Designing a minibinder against a Vitreoscilla acetyltransferase

The binding site on this Vitreoscilla acetyltransferase posed a problem of mixed chemistry. Aromatic and aliphatic side chains lay among acidic and basic ones, so a binder had to cover nonpolar surface without stranding the neighbouring charges away from water or a polar partner.

Target sequence: MLMRPANGDDLPQLAALEAACNPHPWTLKQLQQSLAQDSIDVIEHDGHIVAMLVSKSLFAEAEIYLINTAVTFRRQGLAKQLIAYLQQHNQRIFLEVRASNRTAQCAYASLGFQQIAIRRAYYVCDEGREDALILEWSC

Starting sequence of the 90-residue binder: MTKEEELEILKKAAEEQIKRFPIDNDDEKDDKKTYQYIRILLRNLYLFKLKYGSSEEQKKLLKKVADYYRKRFANSKIDDPKVKEYLKDV

Backbone model:
Amino acid sequence: MLMRPANGDDLPQLAALEAACNPHPWTLKQLQQSLAQDSIDVIEHDGHIVAMLVSKSLFAEAEIYLINTAVTFRRQGLAKQLIAYLQQHNQRIFLEVRASNRTAQCAYASLGFQQIAIRRAYYVCDEGREDALILEWSC
Amino acid sequence: MTKEEELEILKKAAEEQIKRFPIDNDDEKDDKKTYQYIRILLRNLYLFKLKYGSSEEQKKLLKKVADYYRKRFANSKIDDPKVKEYLKDV
């Protein structure tokens, strides 16, 4: 498996991976904008993008906007590899996660992330709204 | 990096972010991209003040970012003690 920056030729595979992972996926336009204005790192296996991480950095502080792993490649530590790469290049990382997403919360805790803030009733869900937890890792 | 270069980078980053995500943009994915990065900008402007002291330029930039934050997230119920600290005197 190869970790590398994404480029414009990757856009169809990025869109396909996002659509497979998110019931309300980022639009093609949003992904194009992120390629131009943010960082997108991918893990490639046999010519296929199997994981992606979108982030933006300033002064060795980064925000993670999006993490996707292909369903058949989950539980192999690919998301953790992408985050560890970001940890090597930054002193502080922020992200937000739905309060209901316990699997992701546990994974982030194992990587040293801690909750520092909360946005009450931020995410729309079937029962109304749910909170967004703001997590921070710092070295 | 000099004090002046650091402040110029913060200014350009803030202006780009505000231009990219106008206050009336309510797309959830764009809002997500906005909150955390504005938090980083506010933090760095606050730390800039602690490191170098206040200047007219730093105060003006901090006010610009703070005004954007308050307008953009006015209807949000955010419990973020550090952002409250960064904005205490703004």

The binder's second helix ran across the target's strands, with its first helix alongside and a later loop reaching target residues 117 to 120. All structures and binding changes described here were computed from predicted interfaces, and none was measured. Each round mutated the baseline, meaning the best design so far, and its mutations were carried forward only if they improved on it.

Round 1. K29E reversed the charge of a second-helix lysine that had hydrogen-bonded to the backbone of target H24 and P25 and rested against P25 and W26. The predicted consequence for complex formation was a large loss. No reliable pose emerged, so any role for the lysine's contacts or the added acid remained conjecture.

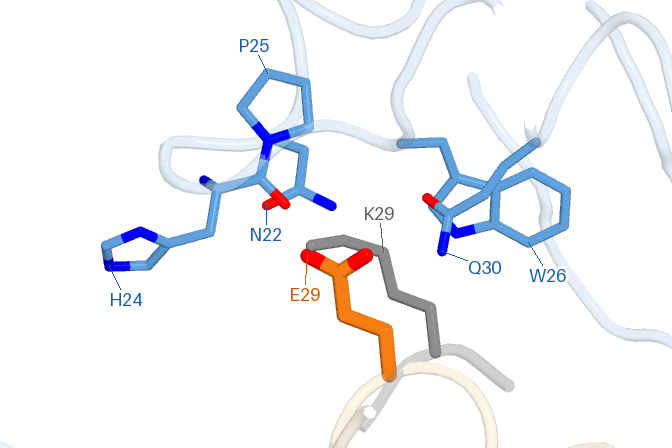
K29E near target H24, P25 and W26, with the old side chain gray, the new one orange and target residues blue. Throughout, dashed lines are the polar contacts of just the one model drawn; only those that persist from model to model count as bonds in the text.

Round 2. S76D and D79L altered the loop, and P81H the fourth helix. S76 had hydrogen-bonded to target R119, D79 had paired backbones with target I118, and P81 had grazed target I116. So edited, the binder was expected to bind far less strongly. It could not be placed with confidence, perhaps because the loop's shape was disturbed.

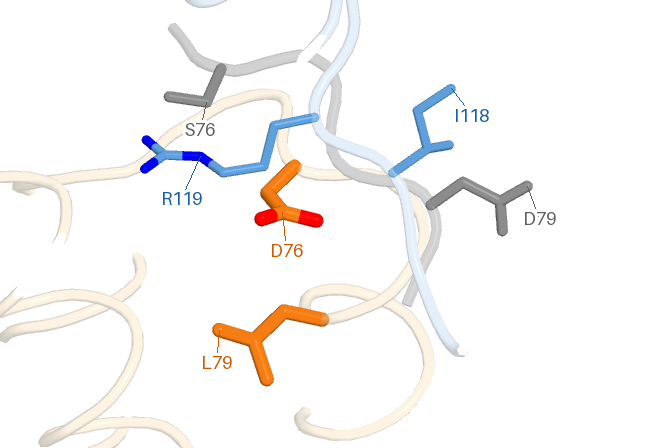
D79L and S76D beside target I118 and R119.

Round 3. I9A, D30N and L41N changed residues of the first two helices that had, respectively, leaned on target F59, hydrogen-bonded to target Q30 and brushed target L58. Modelled binding worsened sharply, and the complex had no dependable geometry. Loss of nonpolar bulk was a plausible cause, though no mutation was isolated.

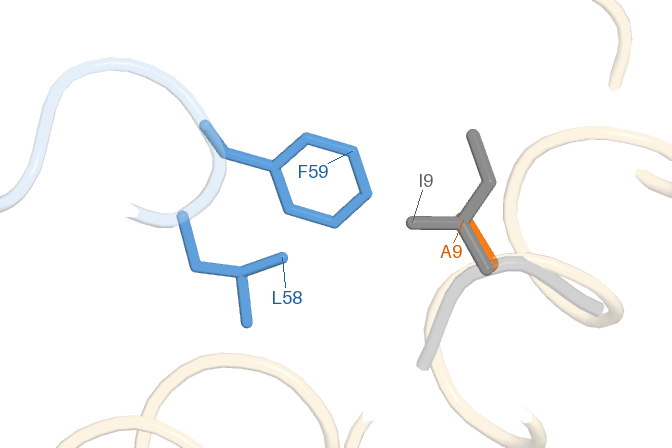
I9A beside target L58 and F59.

Round 4. E28P, D31N and Y37F all fell in the second helix. E28 and D31 had hydrogen-bonded to target Y122, D31 had also formed a salt bridge with target R119, and Y37 had lain against target K56 and L58. This variant's computed hold was much weaker, and its placement uncertain. Proline's backbone constraints or the missing charge at position 31 may have been responsible.

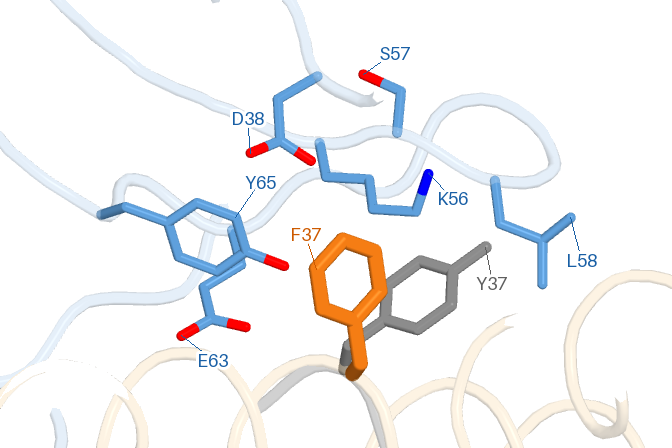
Y37F among target K56, L58, E63 and Y65.

Round 5. E28Q, K29D and Y37F revisited the helix positions facing target Y122, the target's H24 to W26 loop, and target K56 and L58. With these installed, the design was predicted to be a superior binder, and it became the baseline. Q28 added packing and a hydrogen bond to the backbone of target Y122, a possible source of the gain. F37 kept the tyrosine's contacts, while D29 only skimmed target W26 and Q30. In this combination, neither the tyrosine hydroxyl nor the lysine was essential.

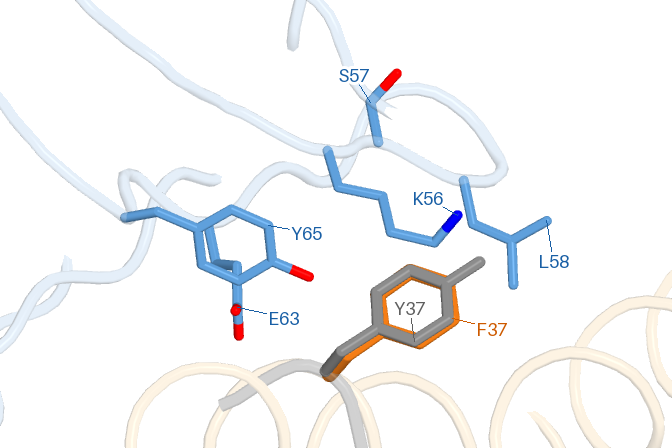
Y37F against target K56, S57 and L58.

Round 6. I9K, Q28V and I78E replaced the first-helix contact with target F59, the glutamine bonded to target Y122, and a loop contact with target R119. A large loss in binding was predicted, without a trustworthy pose. Charging two packing residues could have been costly, as could removing the glutamine's amide.

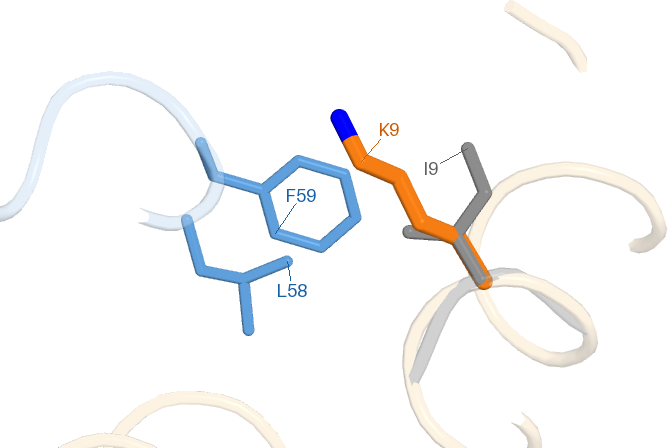
I9K beside target L58 and F59.

Round 7. L10F and R20M, in the first helix, accompanied the reversion F37Y. L10 had touched target F59, R20 had engaged target Q37 and formed a salt bridge with D38, and F37 had covered target K56 and L58. The edited binder was expected to bind much less strongly. No clear arrangement was found. Since tyrosine had fitted earlier, suspicion fell on the forfeited salt bridge or crowding at position 10.

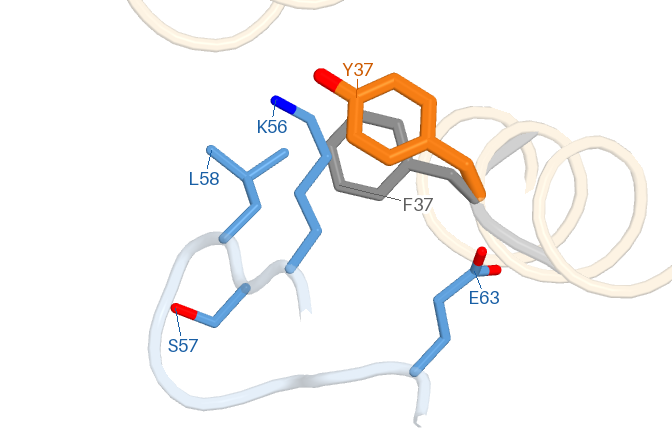
F37Y near target K56, L58 and E63.

Round 8. Q36G removed a side chain from the middle of the second helix, where it had pressed against target E63, F94 and E96. Predicted binding improved, and G36 joined the baseline. The backbones of G36 and Y35 now hydrogen-bonded to target E63 and E96, respectively, and Q17 reached target Y65, although R20 left target Q37. Glycine usually destabilizes a helix, but here it probably allowed a closer fit against the strands.

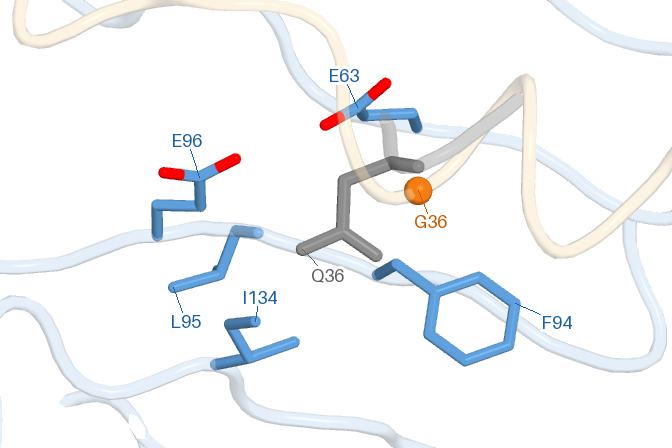
Q36G facing target E63, F94 and E96.

Round 9. D31N, K32Q and N44Q put new amides on the second helix. In this baseline, D31 had rested on target Y123, K32 had grazed target N22 and W26, and N44 had hydrogen-bonded to target E61. The modelled hold was essentially unchanged, so the baseline stood. N31 and Q32 both bonded to target Q30, and Q44 added contact with target F59, but these contacts brought no evident net benefit.

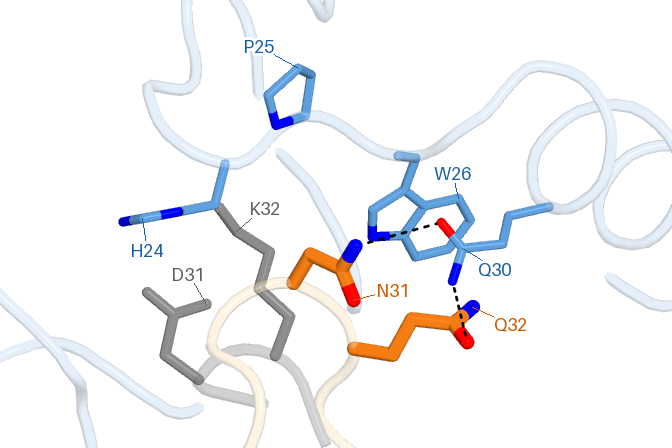
D31N and K32Q near target W26 and Q30.

Round 10. L10I, Q28E and G36N changed the leucine on target F59, a glutamine then lacking a steady partner, and the glycine bonded to target E63. The result was predicted to be an inferior binder. E28 gained a salt bridge with target R129 and N36 bonded to target E63 and E96, but Y35 lost its backbone bond to the latter. Refilling position 36 may have hindered close approach, although the other mutations could have contributed.

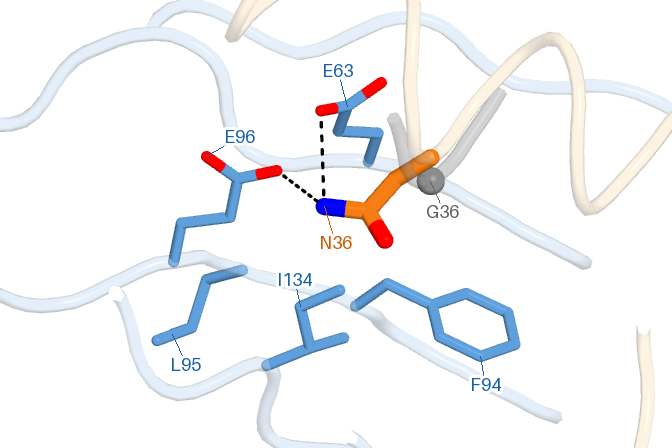
G36N facing target E63, F94 and E96.

Round 11. Q17S shortened the first-helix partner of target Y65, R39M replaced a second-helix arginine lying on target F94 and I116, and D80N neutralized a loop residue scarcely reaching target I116. The computed effect on complex formation was negligible, and none was kept. S17 had no stable contact, whereas M39 preserved the arginine's packing, suggesting that this contact did not require a charge.

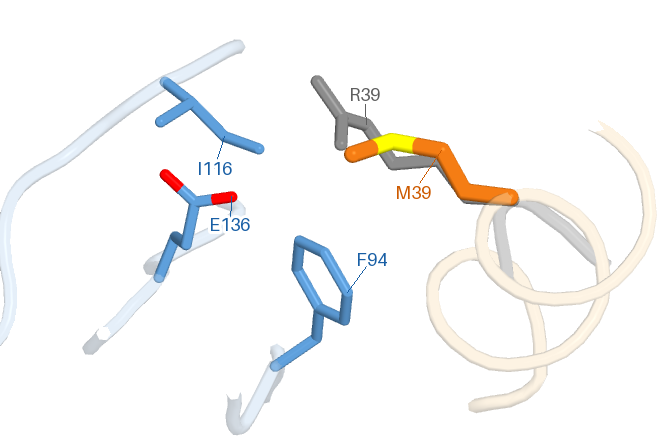
R39M beside target F94, I116 and E136.

Round 12. I40L, N44Q and S76Q altered the second helix and the loop. I40 had sat among target L58, E61, A62 and F94, N44 had bonded to target E61, and S76 had met target R119 and R120. This binder was expected to bind more strongly and became the baseline. L40 gave up target L58, while Q44 covered target L58 and F59 and still bonded to E61. Q76 hydrogen-bonded to target R119. The glutamines' longer reach may have helped, though N44Q had also appeared in round 9's neutral combination.

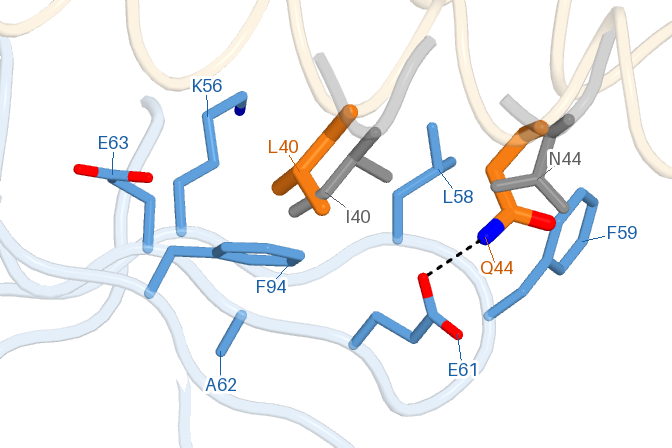
I40L and N44Q among target L58, F59, E61 and F94.

Round 13. D29K, D31N and L40I came next. D29 had rested on target W26, D31 had engaged target R119 and Y122, and L40 had contacted target E61, A62 and F94. Binding worsened in the prediction. K29 found no steady partner, N31 turned toward target H24 and W26, and I40 regained target L58. Losing the salt bridge to target R119 was a plausible cost.

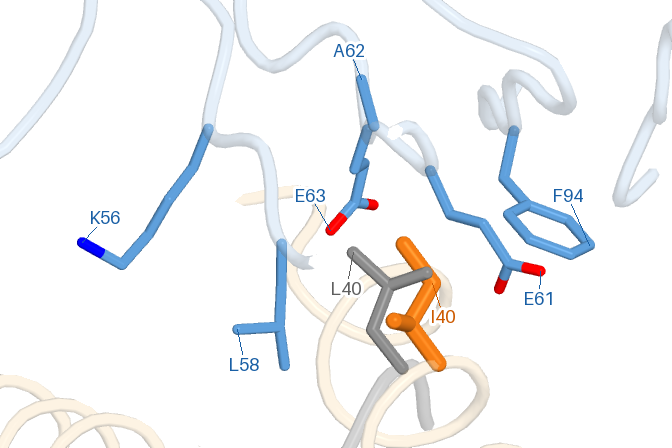
L40I among target L58, E61, A62 and F94.

Round 14. R39M, at the contact with target F94, was combined with I78Y and D79I in the loop, where I78 had lain on target R119 and D79 had paired backbones with target I118. The variant's predicted hold was far weaker. M39 kept its packing, but Y78 shifted to target A117 and I118, and I79 disengaged. This implicated the loop more than the methionine.

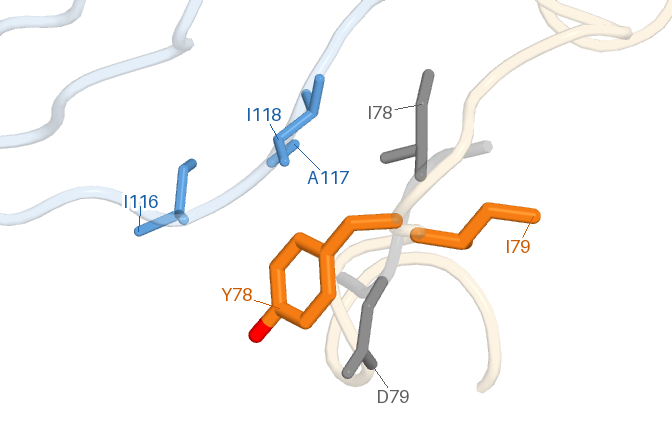
I78Y and D79I beside target I116, A117 and I118.

Round 15. L10F and Y35W enlarged residues lying on target L58 and F59 and on target R119 and I134, respectively. R43D reversed a second-helix charge paired with target E61 and close to R92. Together they gave a markedly inferior binder in the model. Both rings kept their partners, and D43 bridged to target R92 but faced the like charge of E61. D31 also lost target R119 and Y122, so repulsion and a displaced helix may both have mattered.

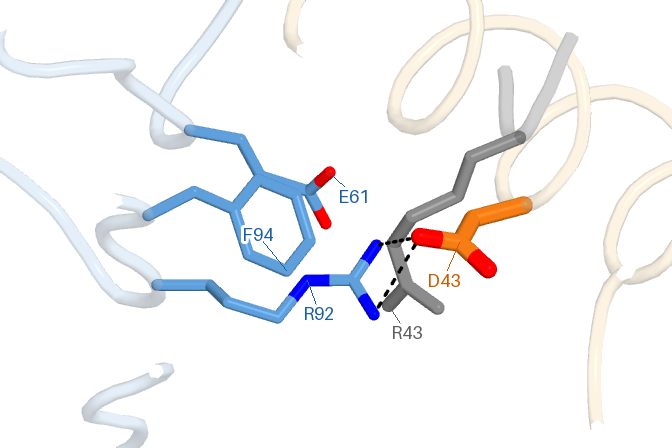
R43D near target E61, R92 and F94.

Round 16. F37H, L41F and Q76E changed the ring on target K56 and L58, a helical leucine also on target L58, and the loop's hydrogen bond to target R119. The prediction was a large loss in binding. H37 moved to target Y65, F41 stayed on target L58, and E76 formed a salt bridge with target R119. Neither H37 nor L10 now touched target L58, and that thinner packing may have outweighed the new ion pair.

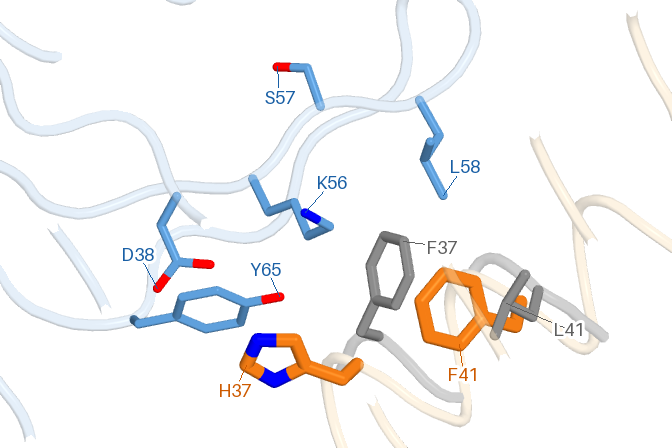
F37H and L41F near target K56, L58 and Y65.

Round 17. D31K alone reversed the charge that had paired with target R119, on a residue also hydrogen-bonded to target Y122. The mutant was expected to bind less strongly. K31 made no lasting contact, and Q28 lost target Y122 as well. The aspartate therefore seemed to help anchor this end of the helix.

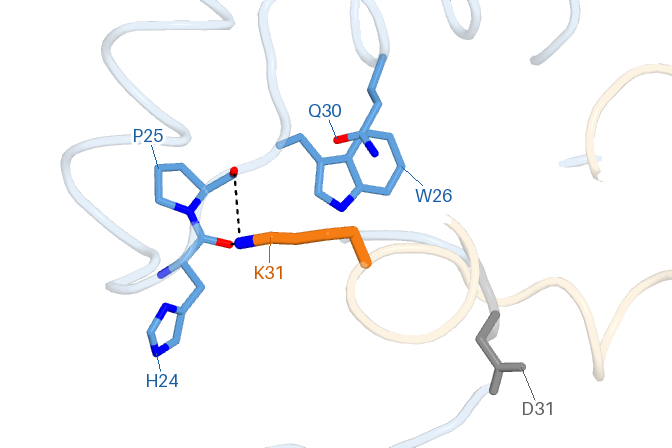
D31K with target H24, P25, W26 and Q30.

Round 18. D29S, K33E and L41T replaced second-helix residues that had leaned on target W26, on target W26 and Y65, and on target L58, respectively. Modelled binding deteriorated greatly, leaving no credible pose to inspect. Exchanging a lysine beside aromatic rings for an acid may have hurt, as may shrinking the leucine.

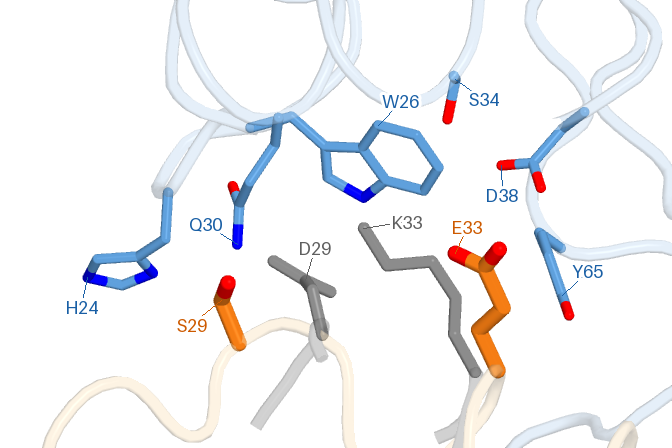
K33E and D29S near target W26, Q30 and Y65.

The best design overall came from round 12. It carried E28Q, K29D, Q36G, Y37F, I40L, N44Q and S76Q, had a confidently modelled interface, and was predicted to bind far better than the starting design.

Final sequence: MTKEEELEILKKAAEEQIKRFPIDNDDQDDDKKTYGFIRLLLRQLYLFKLKYGSSEEQKKLLKKVADYYRKRFANQKIDDPKVKEYLKDV

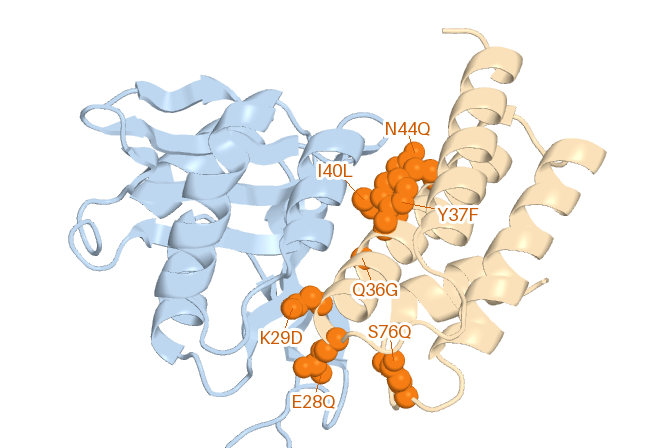
The final complex, with the target pale blue, the binder pale orange and side chains differing from the start as orange spheres.

The predictions favored an interface carried by the second helix, with glycine at 36 where it approached the target's strands. Nonpolar side chains at binder positions 9, 10, 37 and 41 covered the target's L58 and F59 patch, while L40 met target F94 and Y35 met target R119 and I134. Around these lay matched charges, with R20, D31 and R43 facing target D38, R119 and E61, respectively, and K33 beside target W26 and Y65. Glutamines at 28, 44 and 76 supplied hydrogen bonds, and binder K77 and D79 paired backbones with target R120 and I118.

The predictions disfavored glutamate at 29 and lysine at 31, each tested alone. Less specifically, they disfavored combinations that made the nonpolar contacts polar, refilled position 36, reversed the charge at 33 or 43, or replaced loop residues 78 and 79. Variants that gained a salt bridge while giving up established contacts were repeatedly predicted to bind less well.